# Nanobody substitutions against a DUF3783 domain-containing protein

The target is a DUF3783 domain-containing protein from Eubacteriales: MKETILLFHIPDKEKLLKIEMALFPLHVRLKHVKEEEYHQPLGVLAGIKDAVPAEGTYTGSALPDTMVVFAFFDDNRLNQALAALKKSGAGPLPYKAVLTPTNQFWTAHECFTELKREHEAMTP

The starting nanobody (VHH), numbered sequentially along its chain: QLQLVESGGGLVQAGGSMRLSCAASGTFIIDRMGWHRQAPGKQRELVAKIDDDGTYYDDSVKGRFTISRDNTKNTVYLQMNSLKVEDTAVYYCAAGPLSSPGVIYWGQGTQVTVSS

A model of the two together, with the target as the first chain:
Amino acid sequence: MKETILLFHIPDKEKLLKIEMALFPLHVRLKHVKEEEYHQPLGVLAGIKDAVPAEGTYTGSALPDTMVVFAFFDDNRLNQALAALKKSGAGPLPYKAVLTPTNQFWTAHECFTELKREHEAMTP
Amino acid sequence: QLQLVESGGGLVQAGGSMRLSCAASGTFIIDRMGWHRQAPGKQRELVAKIDDDGTYYDDSVKGRFTISRDNTKNTVYLQMNSLKVEDTAVYYCAAGPLSSPGVIYWGQGTQVTVSS
């Protein structure tokens, strides 16, 4: 499947441009997830074949910060993407995850909640 | 499943130095690594953390401890200088791989004892 990066909640246009320019040479699919899709399973957003979409439109709150989800990468390609983001000048991206067989069924908010919980456990 | 192995603990005099190491299994991409400690009868507390955004230290160790990372060995280090009796604890390595959001993996811990 095509290497895909899901981008959530990047309201700063300059930050978004830096991320896009850094990732462009990798020839990966970038999906800018709209808030109206935040109820969808991550697997649906990433394009897993036969994933079952949720009905309706998301009407809840935005994510509190930027989240990035990497799908269908091997380790070498994931390291290249991470290095590109680090060199982009876009600033910190503390909330990153890889799509897995388990979290493909999570929504954006569920995934962000777990990443934030992990971040807080690693910070005073 | 990620495995973490700590080493470098032991007995040291107050004012001395010690270096802890933590090696993670080589097949995981790990963004966040850190050190926690637990003294007898106390809750486990964060000592230091390293991720892509930088390093973070608890105020009680700031200026004395340094966390660092060897990207080629998937290994994190804690250099502990100017050790105090209050630093006596079991020190645990912690890691958050990108493939396991919300899950923190812990090592078995290494005892650090600081004698006066």

Nothing here is measured in an assay; all structures and effects on binding are computed predictions.

Trial 1. P101→I replaces a CDR3 proline that rests against target A97, W106 and L115. The predicted consequence for complex formation is a large loss, and the starting design remains the reference. The variant cannot be placed reliably on the target. Proline's compact ring may both fit this hydrophobic patch and hold the loop in shape.

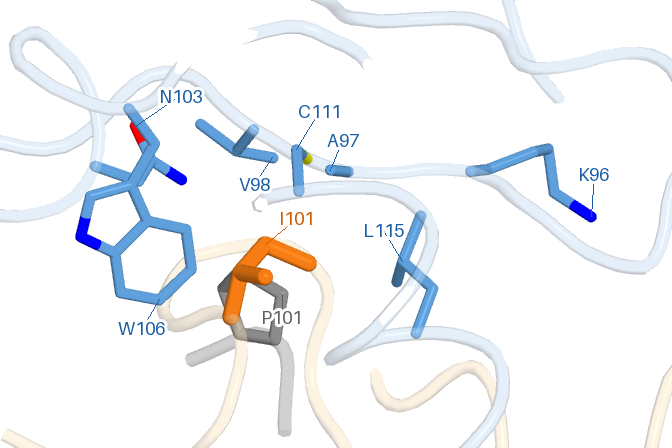
P101→I near target A97, W106 and L115, with the old side chain in gray, the new one in orange and target residues in blue. Dashes in these pictures mark polar contacts in a single prediction; the text goes by what most predictions agree on, which may be fewer bonds.

Trial 2. G96→H adds an imidazole ring to a CDR3 glycine that only grazes target E118. As a result, predicted affinity falls sharply. No dependable binding arrangement emerges, possibly because the ring is too bulky for the space beside E118.

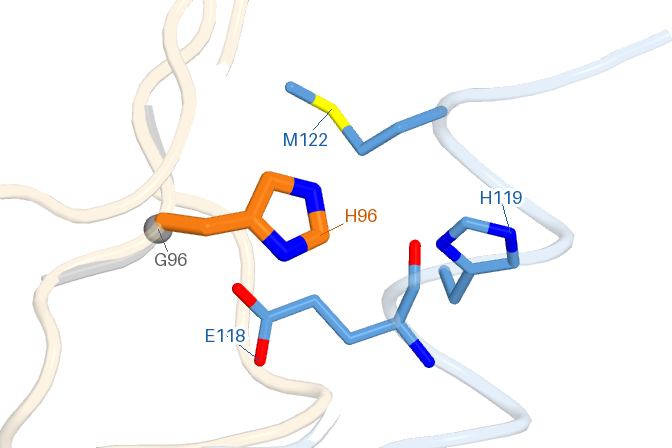
G96→H laid onto the reference pose, with target E118, H119 and M122.

Trial 3. R32→K changes a CDR1 arginine that forms a salt bridge with target E118. The substitution produces tighter predicted binding, and this variant becomes the reference. In place of the salt bridge, the lysine hydrogen-bonds to the backbone of target P94 and lies against H119. Its smaller charged tip may suit this spot better than arginine's broad guanidinium group.

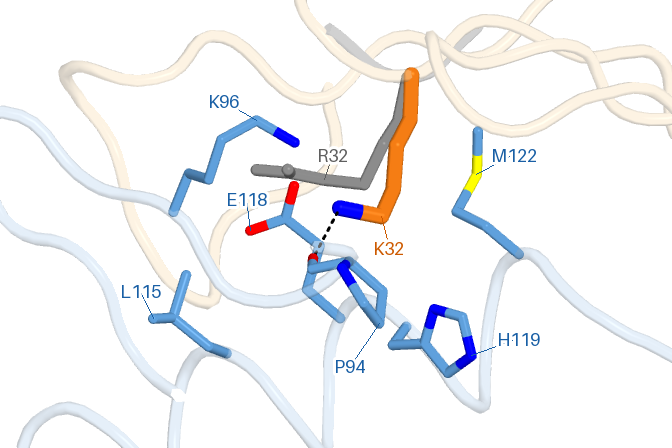
R32→K with target P94, E118, H119 and M122.

Trial 4. I29→V shortens a CDR1 side chain that contacts D75 and L78 on a target helix. With valine, the modelled complex seems more tightly bound, and the substitution is carried forward. V29 keeps both partners, while binder L98 regains a contact with target L78 seen in the starting design. The smaller residue may let the two loops settle better against the helix.

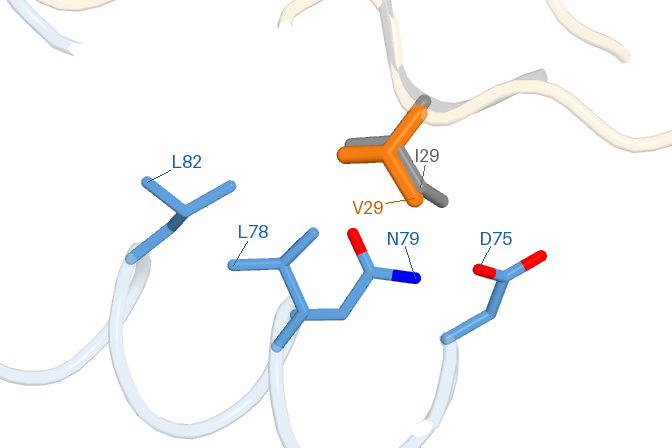
I29→V with target D75, L78, N79 and L82.

Trial 5. P101→Y puts an aromatic residue where the CDR3 proline meets target A97, W106 and L115. The computed effect on binding is strongly unfavorable. The variant has no trustworthy placement, so its contacts are unknown. Tyrosine probably needs more room than the site offers, and it lacks proline's backbone constraint.

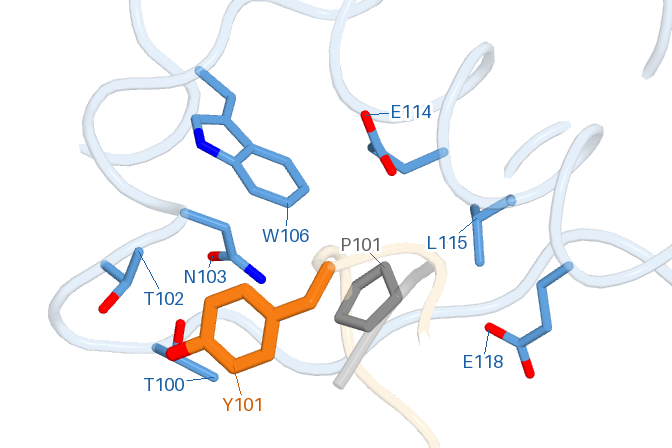
P101→Y laid onto the reference pose, with target N103, W106, E114 and L115.

Trial 6. S100→I replaces a CDR3 serine that has only marginal contact with target E118. For complex formation, the prediction is a large loss. The binding geometry becomes uncertain. Since the serine contributes so little direct contact, its value may lie in supporting the loop's conformation.

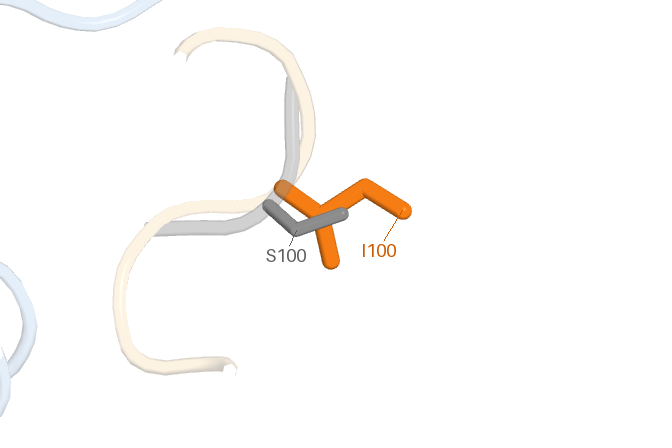
S100→I, with no target residue close enough to be drawn.

Trial 7. S100→N gives the same position, at the fringe of target E118, a larger polar side chain. Predicted affinity drops steeply as a result. The asparagine still only brushes E118, and binder G102 loses its backbone-to-backbone hydrogen bond with target E114. Polarity alone appears insufficient, and the loop may depend on serine's small size.

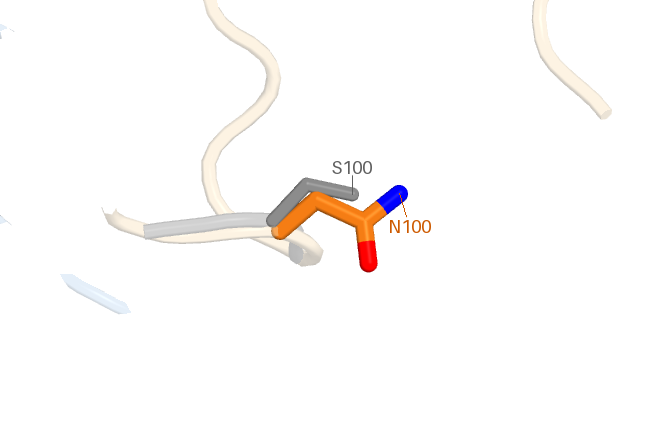
S100→N, with no target residue within drawing range.

Trial 8. L98→V shortens a CDR3 leucine that nestles among target L78, L82, K96 and V98 and shares a backbone hydrogen bond with that valine. What this produces is far weaker predicted binding. No reliable complex is obtained. Leucine's reach probably lets one residue engage both the target helix and the neighboring strand, which a shorter, β-branched side chain would struggle to do.

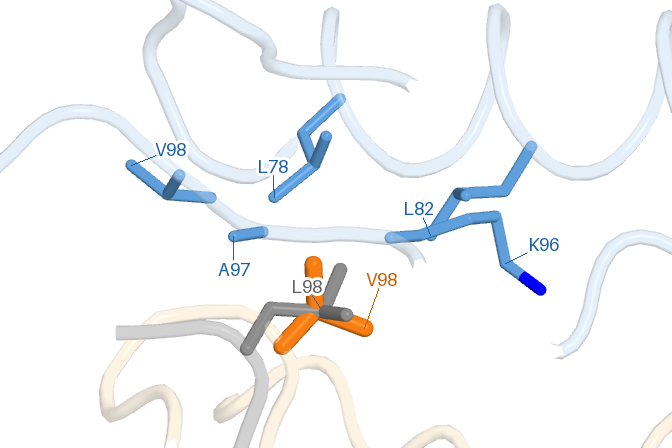
L98→V with target L78, L82, K96, A97 and V98.

Trial 9. D53→G removes a CDR2 side chain that touches target P92 and hydrogen-bonds to the backbone of L93. With glycine, the modelled complex seems about as tightly bound, and the reference keeps D53. G53 hardly reaches P92, and binder K32 loses a contact it makes with target M122 in the reference. Binder D52 takes over the bond to L93, which may offset these losses.

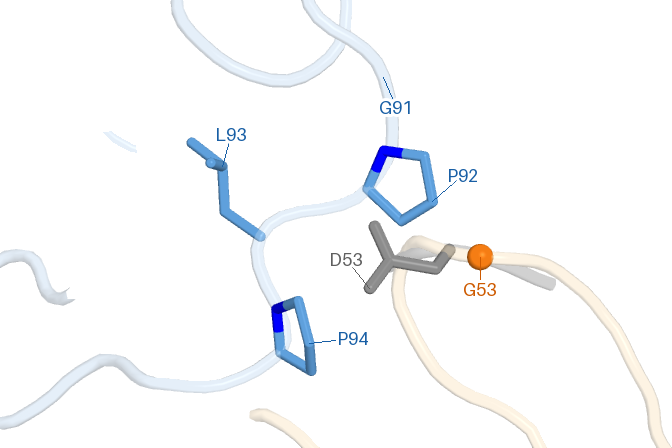
D53→G with target G91, P92, L93 and P94.

Trial 10. M33→I alters a CDR1 methionine that scarcely meets target M122. The expected effect on binding is unfavorable. The isoleucine is just as peripheral, but neighboring binder K32 no longer rests on M122. The cost is probably indirect, with the branched side chain shifting how CDR1 sits.

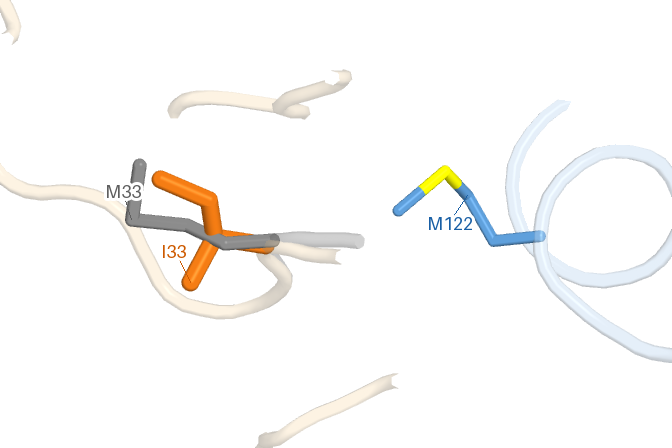
M33→I with target M122.

Trial 11. P101→V places a residue of similar size where the CDR3 proline contacts target A97, W106 and L115. The consequence is a large loss in predicted binding. Valine keeps all three partners and adds target E114, yet the backbone hydrogen bond between binder G102 and E114 disappears. This suggests that proline's control of the backbone matters more than extra side-chain contact.

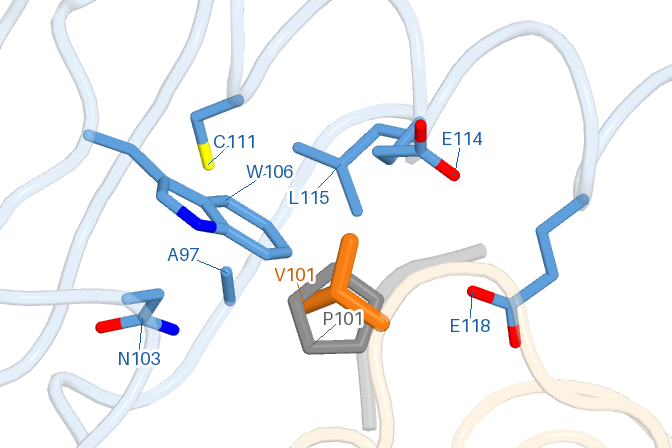
P101→V with target A97, W106, E114 and L115.

Trial 12. G96→T adds a small branched side chain to the CDR3 glycine that skims target E118. As a result, predicted affinity rises, and this variant becomes the reference. The threonine sits against E118, and binder D52 gains contact with target K86. Threonine seems to fill a gap that cannot accommodate histidine.

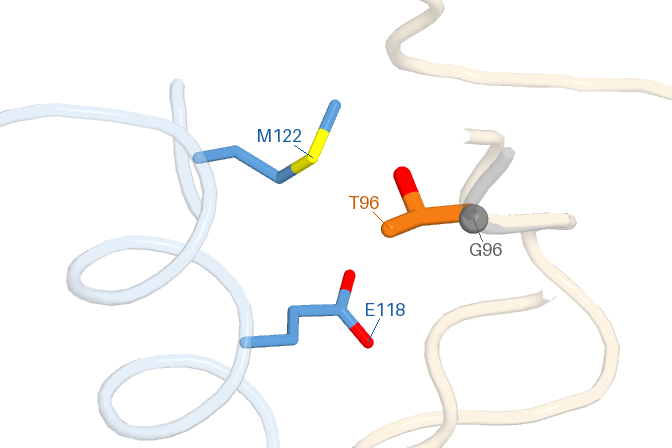
G96→T with target E118 and M122.

Trial 13. G34→Y introduces a large ring at a CDR1 glycine in slight contact with target M122. It produces much weaker binding in the prediction. The tyrosine and binder W106 both meet M122, while binder K32 and L98 gain packing against target P94 and A97, respectively. However, binder K32 and K49 lose M122, and binder H36 loses its hydrogen bond to the backbone of target A121. The ring appears to displace a better arrangement around M122.

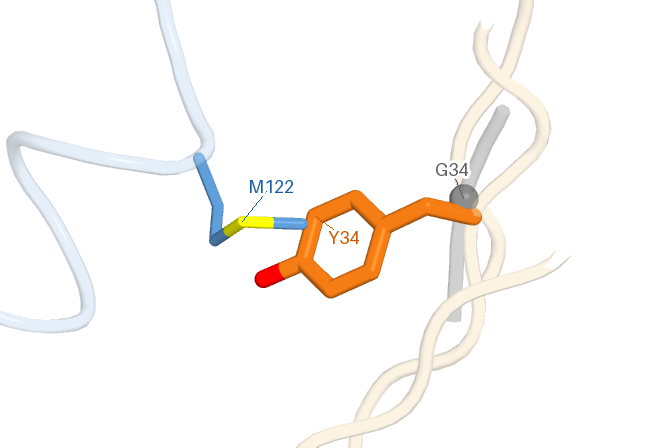
G34→Y with target M122.

Trial 14. D52→Q exchanges a CDR2 aspartate lying against target K86 for a longer, neutral residue. With glutamine, the modelled complex seems more loosely bound. Q52 makes only glancing contact with target L82 and K86, although binder P101 recovers a contact with target A97. A negative charge probably suits this position, which is near target K86 and K96.

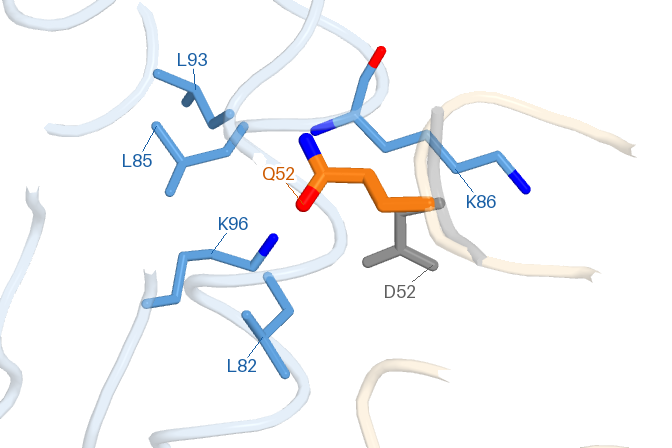
D52→Q with target L82, K86, L93 and K96.

Trial 15. P101→L replaces the CDR3 proline, which touches target W106 and L115 in the current reference. The computed effect on binding is very unfavorable. Leucine retains both contacts and reaches target N103. Elsewhere, binder D31 loses its salt bridge with target K96, binder H36 its bond to target A121, and binder I104 its contact with target E118. The longer, less constrained residue may shift the whole nanobody.

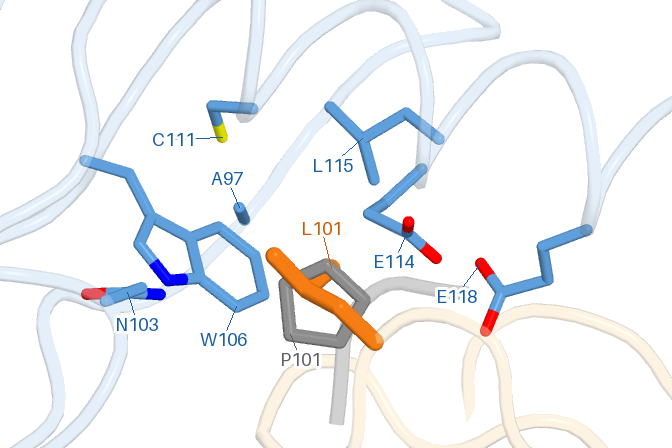
P101→L with target N103, W106, L115 and E118.

Trial 16. D53→I puts a hydrophobic residue where the CDR2 aspartate contacts target P92 and bonds to the L93 backbone. The predicted consequence for complex formation is a loss. Isoleucine keeps P92, but its side chain cannot hydrogen-bond. Binder K49 gains hydrogen bonds to target T123 and the M122 backbone, and binder D52 trades target K86 for a salt bridge with K96. Binder H36 and I104 lose target A121 and E118, respectively. Unlike in the glycine variant, nothing takes over the L93 bond, which may explain the difference.

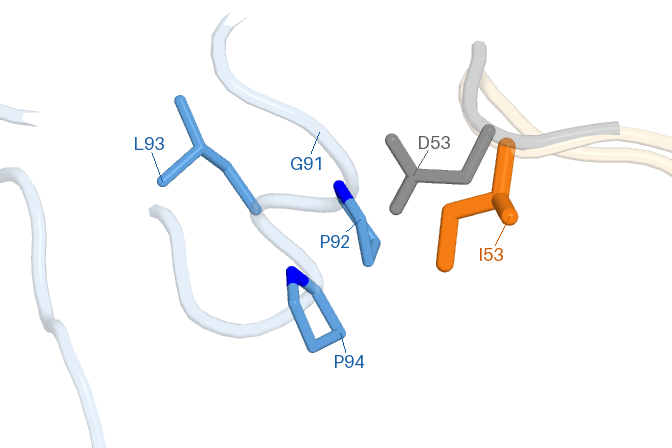
D53→I with target G91, P92, L93 and P94.

The best design of the series carries I29→V/R32→K/G96→T. Its predicted binding is far better than that of the starting design, and its interface is modelled with confidence.

Final sequence: QLQLVESGGGLVQAGGSMRLSCAASGTFVIDKMGWHRQAPGKQRELVAKIDDDGTYYDDSVKGRFTISRDNTKNTVYLQMNSLKVEDTAVYYCAATPLSSPGVIYWGQGTQVTVSS

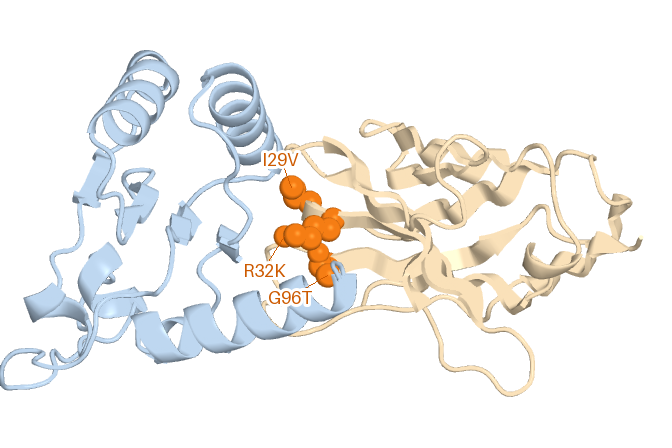
The whole final complex, with the target in pale blue, the binder in pale orange and the side chains that differ from the start as orange spheres.

The predictions favor a CDR3 that fits the target's hydrophobic surface while keeping its own shape. Binder L98 reaches target L78 and L82 and pairs with the V98 backbone, and binder P101 rests on target W106 and L115, with a small serine preferred just before it. Target E118 is met by a modest side chain at binder T96, the backbone of G102 and the hydrophobic I104.

In the other loops, they favor a small hydrophobic residue at binder position 29, an aspartate at 31 facing target K96, a lysine at 32 bonding to the target P94 backbone, and an aspartate at 52 near target K86. Either binder D53 or D52 can supply the hydrogen bond to target L93. Binder H36, L46, K49, Y56 and A94 hold the target's C-terminal stretch from A121 to P124.

The predictions disfavor replacing binder P101, shortening L98, enlarging S100, placing rings at 34 or 96, neutralizing D52 with glutamine, and putting isoleucine at 33 or 53. Added contact at the substituted residue tends not to help when it costs hydrogen bonds to the target's backbone elsewhere.